User: How does this antibody Fv sit on its target, a Rap1a immunity protein domain-containing protein from Methylobacteriaceae?

Target: MRRLSALAALLLLAAPPAARAQSVVDGSDAVVGPAASGTILALVGRQFRDPEARIAGLRKGRAGAVCGTVDLRNRMGTHTGPRPFVAYLAENVLGRLPEGPELRSPASPADFKAMQRAQTLYQANCTEG

Starting design: VH: EVQLQQSGPELVKPGASVKMSCKASGYTFTDFGMHWNKQSHGKSLEWIGYILPGMGITGYNHKFKGKATLTVDKSSSTAYMDVRTLTSEDSAVYYCGRGFNGGMDYWGQGTTLTVSS VL: DVLMTQTPLSLPVSLGDQASISCRSSQTLLHDDGIIYLEWYLQKPGQSPKLLIYKLSNRASGVPDRFSGSGSGTDFTLKISRVEAEDLGVYYCFQDTHDPATFGGGTKLEIK

Structure prediction before any mutation:
């Protein structure tokens, strides 16, 4: 116990990579289990490409949804706050809910359709109906 | 070609309501938001709000809440704005505009509303 | 509400001149997503507005490269490198970073 703690402390001091990696920051990975949370981290990493993304509030929704929030950094390196998402792990897809200018005036029809799908699925499967 | 065709000029009395239209063509109506703007004679523009036809979501400038109501008819690709309890201060040209990249890339030709006793 | 202040109110030019129009916002227009939602529109007499520049510096489709937008934070500039007759009218800046979206008061570009 003490020997393992000392070795872990030395590794953390020499290479603190956990502070620079995507993480579930509130322990909710335990709610959905390691396979589901690992898939969520992979989806977030692939889709948003923010190595310091913060994930929270993971839970199982209706119809096979996994629900939570993701908090990404802006171009200035500042986290902008948690935003809801819905994911379907079997389909390997994740949709973050739109807000602000992206909702009002999206950049393309494809982006609009993706936002529309995410909004609809989250309302159906991630809220108390 | 993207076009937004607005309804014709309106001359109405104070206290009445008016419903004006903006018919979209040349694109998939439900893939974009529609914004509305007001321009009083000789003055700058004011943003009224928006509607997302594909999602049924509206948002209003707080200055126009209760004054303007935005709706759509998806089957005819037409956006509507109802302006109620008209006063002379509502006399303006009203524009619809298609949402694009935080702005409006196509605008209708405008509907002139004149509120006169 | 974000106040958008344009200067000058009127800008008389000769054809072929360079023109600069200023827009200042009462709050930063840098959104949390790292984008500045600042647009420029031209309204010619008797016409509806037309999009020139979106997201600070991107020219809309069909807009000549003599138009450029720039700025940061709260101070923004539209530059026209060689004014042509078709450029005359009223220019508006517009922000959509903050709700409600707001327009500037306008700058009239006109012949001396």
């Amino acid at each position: 116990m003490r020997r393992l703690s000392a070795l872990a402390a030395l590794l953390l001091l020499a290479a603190p990579p956990a502070a620079r990696a995507q993480s579930v920051v509130d322990g909710s990975d335990a709610v959905v289990g390691p396979a589901a949370s690992g898939t969520i981290l992979a989806l977030v990493g692939r889709q948003f490409r923010d190595p310091e993304a913060r994930i929270a509030g993971l839970r199982k929704g209706r119809a096979g949804a996994v629900c939570g929030t993701v908090d990404l950094r802006n171009r200035m390196g500042t986290h902008t706050g948690p935003r809801p998402f819905v994911a379907y792990l079997a389909e390997n897809v994740l949709g973050r809910l739109p807000e602000g200018p992206e909702l009002r005036s999206p950049a393309s029809p494809a982006d609009f359709k993706a936002m529309q799908r995410a909004q609809t699925l989250y309302q159906a499967n991630c809220t108390e109906g | 070609e993207v076009q937004l065709q607005q309804s014709g000029p309106e001359l109405v009395k104070p206290g009445a309501s008016v419903k004006m239209s903006c018919k979209a063509s040349g694109y998939t109506f439900t893939d974009f938001g529609m914004h509305w703007n007001k321009q009083s004679h000789g003055k700058s523009l004011e943003w009224i709000g928006y509607i997302l036809p594909g999602m049924g979501i509206t948002g209003y400038n707080h200055k126009f809440k209760g004054k303007a109501t935005l709706t759509v008819d998806k089957s005819s690709s037409t956006a509507y704005m109802d302006v109620r309890t008209l006063t002379s201060e509502d006399s303006a040209v009203y524009y619809c505009g298609r949402g694009f990249n935080g702005g409006m890339d196509y605008w209708g030709q405008g509907t002139t509303l004149t509120v006169s006793s | 509400d974000v106040l958008m202040t344009q200067t000058p109110l009127s800008l008389p030019v000769s054809l072929g001149d360079q023109a600069s129009i200023s827009c200042r916002s009462s709050q930063t227009l840098l959104h949390d997503d790292g984008i500045i939602y600042l647009e420029w529109y031209l309204q010619k007499p008797g016409q509806s507005p037309k999009l020139l520049i979106y997201k600070l510096s991107n020219r809309a489709s069909g807009v000549p490269d003599r138009f450029s937008g720039s700025g940061s934070g709260t101070d923004f500039t539209l530059k026209i490198s060689r004014v042509e007759a078709e450029d005359l009218g009223v220019y508006y800046c517009f922000q959509d970073t903050h709700d409600p979206a707001t327009f500037g008061g306008g700058t009239k570009l006109e012949i001396k």

Expert: It has no reliably predicted placement. All structures and binding outcomes here are computed rather than measured. Residues are numbered sequentially along each chain, and each mutant is compared with the parent, the best design so far.

User: What does heavy-chain Tyr50Asp do?

Expert: This CDR-H2 tyrosine has no assignable contacts in the starting design. The mutant ranks lower and is set aside. Its placement is also uncertain, so contacts cannot explain the cost of trading a ring for a short acid.

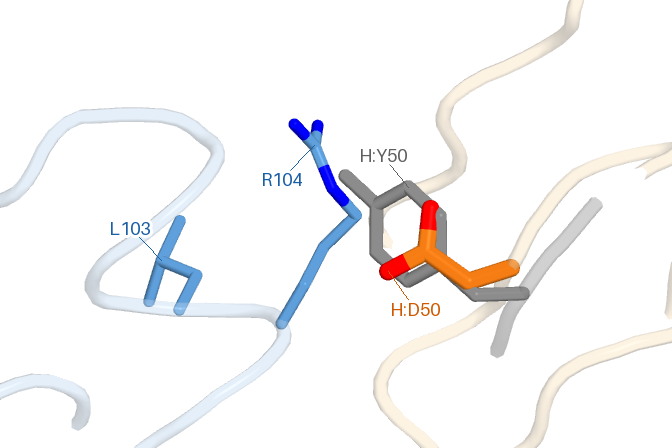
Heavy-chain Tyr50Asp near target Leu103 and Arg104, with the old side chain gray, the new one orange and target residues blue. Dashes in these pictures mark polar contacts in a single prediction; some don't hold up in repeat predictions, and the text doesn't count them.

User: And heavy-chain Gly102Gln?

Expert: What this CDR-H3 glycine touches is likewise unknown. The mutation is expected to hurt, so the starting design stays. With glutamine there is still no dependable interface to suggest why.

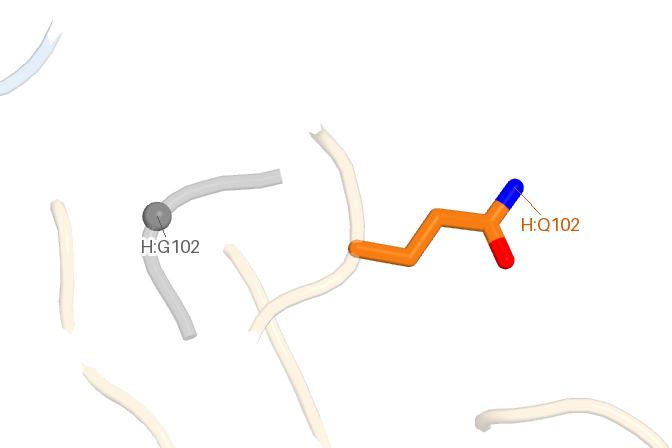
Heavy-chain Gly102Gln, with the parent laid onto the mutant's pose.

User: What about light-chain His31Tyr?

Expert: The histidine lies in CDR-L1, its partners unresolved. This mutant ranks higher and becomes the parent. The Fv now has a defined placement, with the tyrosine against target Pro101 and Glu102. Aromatic rings stack well on proline, which may help anchor the loop.

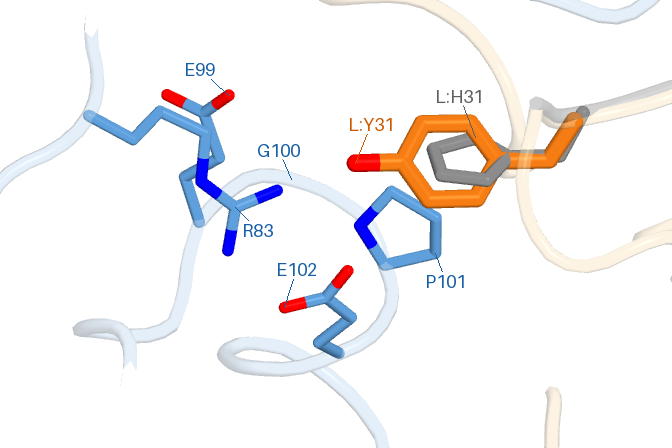
Light-chain His31Tyr near target Pro101 and Glu102, with the previous design laid onto the new pose.

User: Suppose heavy-chain Tyr50Leu comes with light-chain Asp96His?

Expert: Both original residues rest against target Arg104, and the CDR-L3 aspartate adds a salt bridge and a backbone hydrogen bond to it. The pair ranks far lower and is dropped. The placement becomes unreliable, plausibly because the arginine loses both an aromatic neighbour and a countercharge.

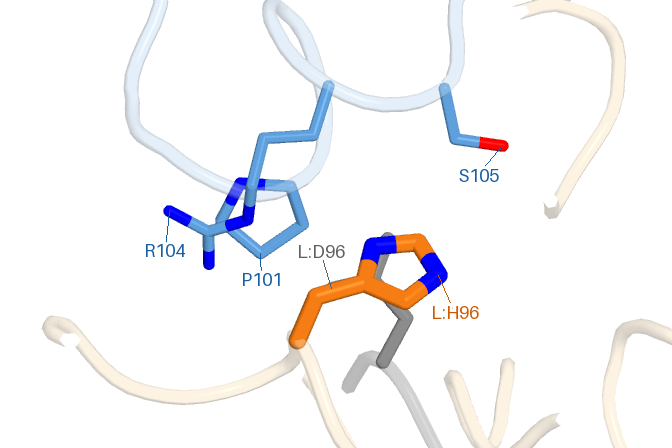
Light-chain Asp96His beside target Pro101, Arg104 and Ser105.

User: How about heavy-chain Tyr50Arg and Gly102Ser with light-chain Gly34Ile?

Expert: The tyrosine meets target Arg104, while the heavy-chain glycine grazes target Ser105 and the light-chain glycine grazes target Arg75. Together the mutations are expected to hurt greatly, and the parent stands. No clear interface emerges. One arginine may repel the other, though crowding at either glycine site could also contribute.

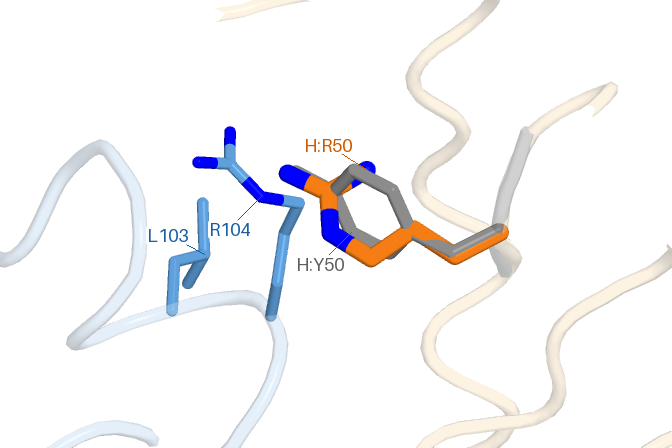
Heavy-chain Tyr50Arg near target Leu103 and Arg104, with the mutant laid onto the parent's pose.

User: What of heavy-chain Gly103Val with light-chain Tyr31Phe and Asp32Glu?

Expert: The glycine brushes target Ser105, and the tyrosine covers target Pro101 and Glu102. The aspartate touches target Asn74, close to the like charge of target Glu102. Ranking far lower, this mutant is discarded. It cannot be placed with confidence, and the added bulk, missing hydroxyl or longer acid could each be responsible.

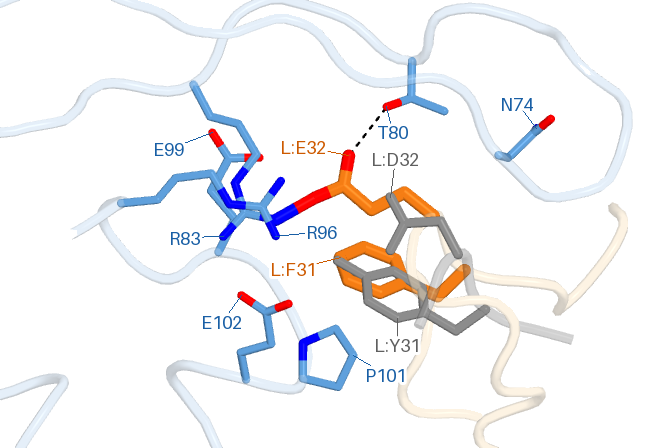
Light-chain Asp32Glu and Tyr31Phe near target Asn74, Thr80, Pro101 and Glu102.

User: What does heavy-chain Phe100Val do?

Expert: This CDR-H3 ring lies along target Ala107, Ser108 and Pro109. The ranking is essentially unchanged, so the parent is kept. Valine only skims target Ser105, Pro106 and Ala107, and light-chain Asp96 loses its packing against target Arg104. However, heavy-chain Phe32 reaches target Pro109, heavy-chain His35 hydrogen-bonds to target Ser105, and light-chain Asp32 forms a salt bridge with target Arg83. The gains and losses may cancel.

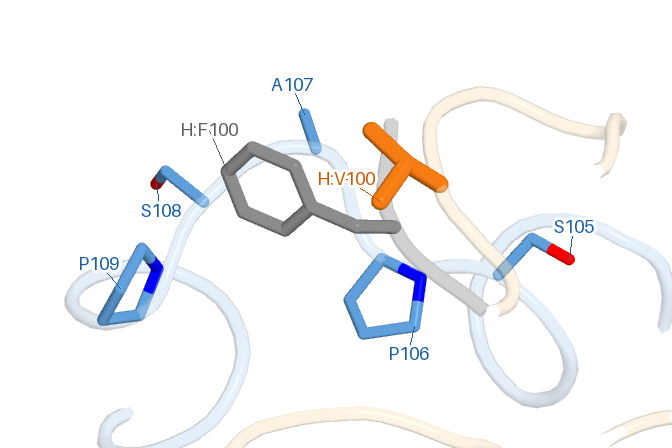
Heavy-chain Phe100Val alongside target Ser105 through Pro109.

User: And heavy-chain Gly102Tyr with light-chain Leu30Gly and Asp96Asn?

Expert: The glycine just reaches target Ser105, the leucine leans on target Arg75, and the aspartate pairs with target Arg104. This combination is expected to hurt badly and is not kept. Its position on the target is unresolved. Asparagine cannot form the salt bridge, a plausible cause, but the lost leucine and bulky new tyrosine are candidates too.

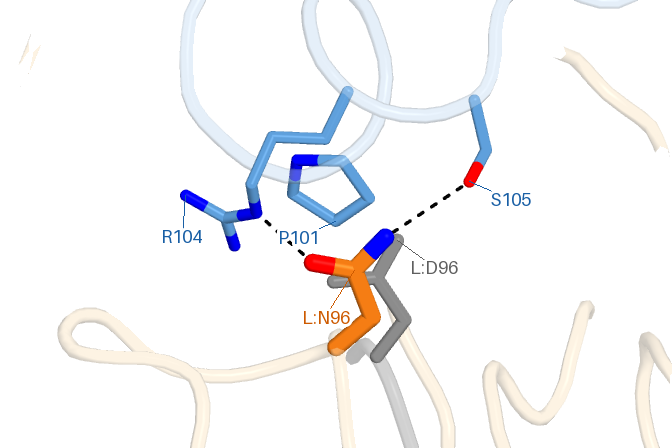
Light-chain Asp96Asn beside target Pro101, Arg104 and Ser105.

User: What happens with heavy-chain Gly99Asn and light-chain Pro100Asn?

Expert: The CDR-H3 glycine makes marginal contact with target Arg104, and the CDR-L3 proline has no consistent target partner. The mutant ranks higher, and both mutations carry forward. Heavy-chain Asn99 hydrogen-bonds to target Ser105, while light-chain Asn100 finds no lasting contact. Target Arg104 gains a backbone hydrogen bond from light-chain His98 but loses its bond to heavy-chain His35 and its packing with heavy-chain Trp47. An amide suits the serine, yet removing proline may also let CDR-L3 adjust, so neither mutation earns sole credit.

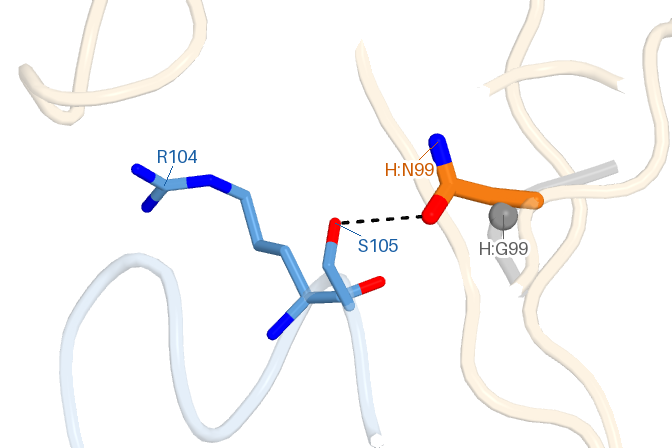
Heavy-chain Gly99Asn next to target Arg104 and Ser105.

User: How does heavy-chain Leu52Phe fare with light-chain Asp32Ser and Gly34Asp?

Expert: The leucine nestles against target Leu103 and Phe112, the aspartate meets target Asn74 and Thr80, and the glycine brushes target Arg75. The mutant ranks far lower, leaving the parent in place. Phenylalanine trades target Leu103 for Pro106, serine keeps only target Thr80, and the new aspartate rests on target Arg75. Hydrogen bonds disappear between light-chain Asp96 and target Ser105, and between light-chain His98 and target Arg104. Perhaps the larger ring shifts the interface, though its effect is not isolated.

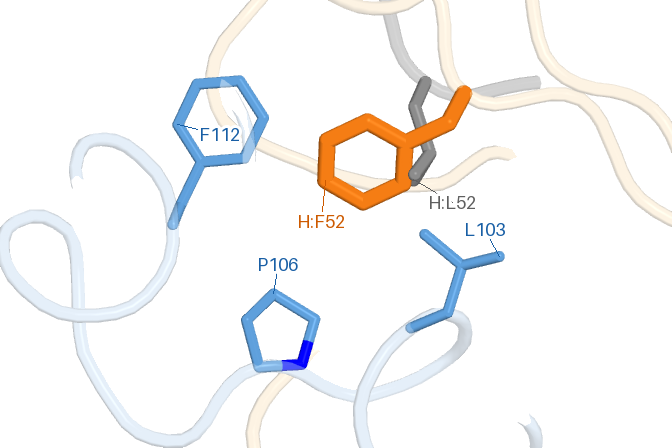
Heavy-chain Leu52Phe among target Leu103, Pro106 and Phe112.

User: What about heavy-chain Tyr50Gly, Gly54Gln and Asn101Phe?

Expert: The tyrosine flanks target Arg104, and the glycine's backbone bonds to target Gln116. The asparagine touches target Ala107 and bonds backbone to backbone with target Pro106. These mutations are expected to hurt and are left behind. The Fv sits differently, with heavy-chain Gly50 grazing target Phe112, the glutamine on target Glu99, and the phenylalanine on target Thr120, Leu121 and Ala124. That packing apparently fails to replace the original interactions.

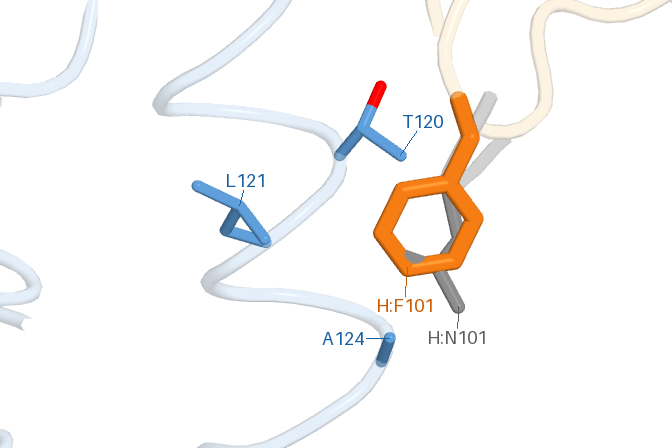
Heavy-chain Asn101Phe near target Thr120, Leu121 and Ala124, with the parent laid onto the new pose.

User: And heavy-chain Tyr50Phe with light-chain Tyr37Phe and Thr97Asn?

Expert: The heavy-chain tyrosine contacts target Arg104, the light-chain tyrosine contacts target Pro101, and the threonine lightly touches both. The parent stays, as this mutant ranks far lower. No trustworthy placement remains. Both rings survive, so the lost hydroxyls or the threonine replacement may matter, but the contacts do not say which.

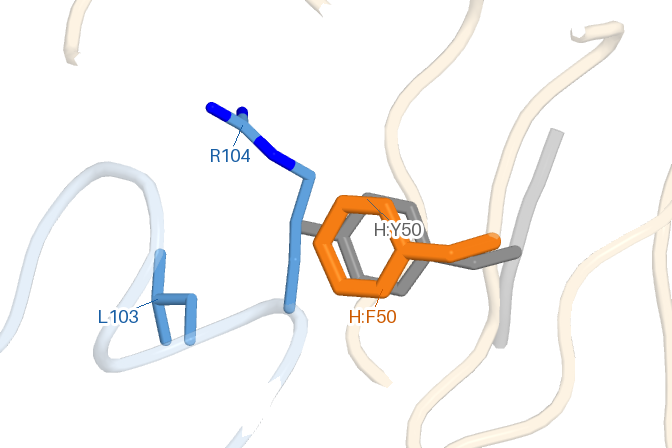
Heavy-chain Tyr50Phe beside target Leu103 and Arg104.

User: What does light-chain Tyr31Ile do?

Expert: The tyrosine lies against target Pro101. Replacing it is expected to hurt severely, so it is retained. With isoleucine, the Fv loses its defined placement. Since histidine also ranks below tyrosine, the site seems to prefer tyrosine's broad, hydroxyl-bearing ring to a smaller ring or a branched hydrocarbon.

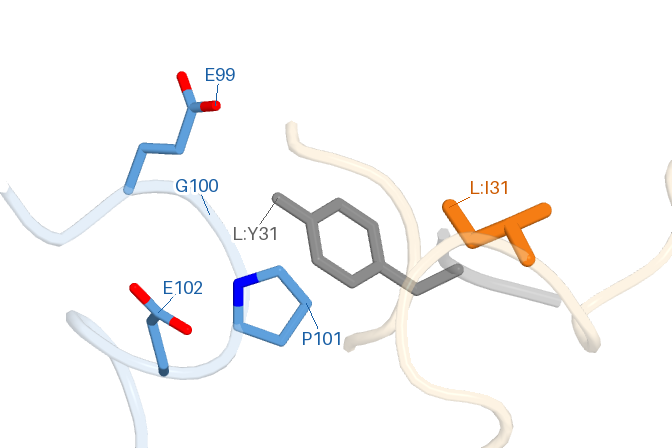
Light-chain Tyr31Ile near target Glu99 through Glu102.

User: How about heavy-chain Asp31Tyr and Phe100Val with light-chain Gly34Asp?

Expert: The CDR-H1 aspartate touches target Pro109 and forms a salt bridge with target Lys113. The phenylalanine spans target Ala107 to Pro109, and the glycine skims target Arg75. This mutant ranks far higher and becomes the parent.

Heavy-chain Tyr31 gives up the salt bridge but spreads over target Pro109, Phe112 and Lys113. Light-chain Asp34 presses against target Arg75 and hydrogen-bonds to its backbone. Valine makes only glancing contacts, while heavy-chain Phe32 gains target Pro106 and Ser108, and heavy-chain His35 regains its bond to target Arg104's backbone. Heavy-chain Ile57 leaves target Gln119, and light-chain Asp96 loses its bond to target Ser105.

Broader aromatic packing and the new hydrogen bonds probably outweigh those losses. Credit belongs to the combination: the valine alone is neutral in an earlier parent, and light-chain Asp34 also appears in a much lower-ranked mutant.

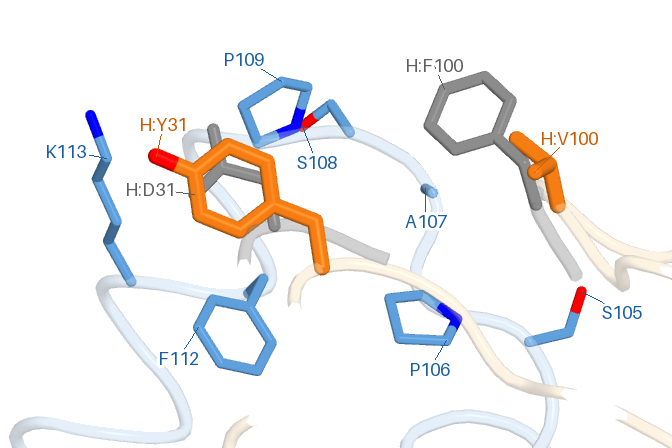
Heavy-chain Asp31Tyr and Phe100Val near target Ser105 through Pro109, Phe112 and Lys113.

User: What of heavy-chain Asn99Ser and Asn101Gly with light-chain Leu30Tyr?

Expert: Heavy-chain Asn99 bonds to target Ser105, while heavy-chain Asn101 touches target Ala107 and makes backbone bonds to target Ser105 and Pro106. The leucine meets target Arg75. The mutant ranks lower and is not adopted. Serine and glycine keep hydrogen bonds to the same partners, and tyrosine adds target Met76. Light-chain Thr28 also reaches that methionine, and light-chain Tyr31 bonds to target Arg83. However, heavy-chain Phe32, Gly54 and Met55 lose interactions with target Pro106, Gln116 and Leu103, respectively, which may cost more than the light chain gains.

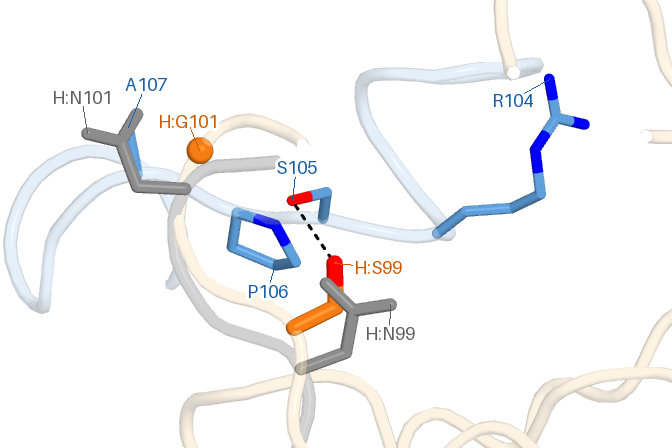
Heavy-chain Asn101Gly and Asn99Ser beside target Arg104 through Ala107.

User: Which design is best overall?

Expert: It carries heavy-chain Asp31Tyr, Gly99Asn and Phe100Val with light-chain His31Tyr, Gly34Asp and Pro100Asn. It ranks far higher than the start, and its interface is predicted with moderate confidence.

Final design: VH: EVQLQQSGPELVKPGASVKMSCKASGYTFTYFGMHWNKQSHGKSLEWIGYILPGMGITGYNHKFKGKATLTVDKSSSTAYMDVRTLTSEDSAVYYCGRNVNGGMDYWGQGTTLTVSS VL: DVLMTQTPLSLPVSLGDQASISCRSSQTLLYDDDIIYLEWYLQKPGQSPKLLIYKLSNRASGVPDRFSGSGSGTDFTLKISRVEAEDLGVYYCFQDTHDNATFGGGTKLEIK

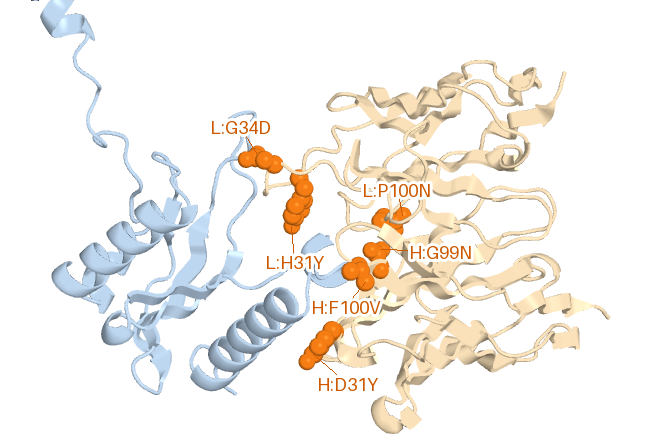
The final complex, with the target pale blue, the binder pale orange and side chains that differ from the start as orange spheres.

User: What does this target want from a binder?

Expert: The predictions favor surrounding target Arg104 with acids, light-chain Asp96 and Asp99, and rings, heavy-chain His35, Trp47 and Tyr50. They favor tyrosines at light-chain 31 and 37 against target Pro101, and hydrogen bonds to target Ser105 from heavy-chain Asn99 and the CDR-H3 backbone.

Target Leu103, Pro109 and Phe112 suit nonpolar cover from aromatic heavy-chain Tyr31 and Phe32 and aliphatic heavy-chain Leu52, Met55 and Ile57. Light-chain Leu30 and Asp34 meet target Arg75 with packing and a hydrogen bond.

The predictions disfavor isoleucine at light-chain 31 and, in the starting design, aspartate at heavy-chain 50 or glutamine at heavy-chain 102. Other replacements at those heavy-chain sites, removing the charge of light-chain Asp96 and enlarging heavy-chain Leu52 also look risky, though that evidence comes only from combined mutations.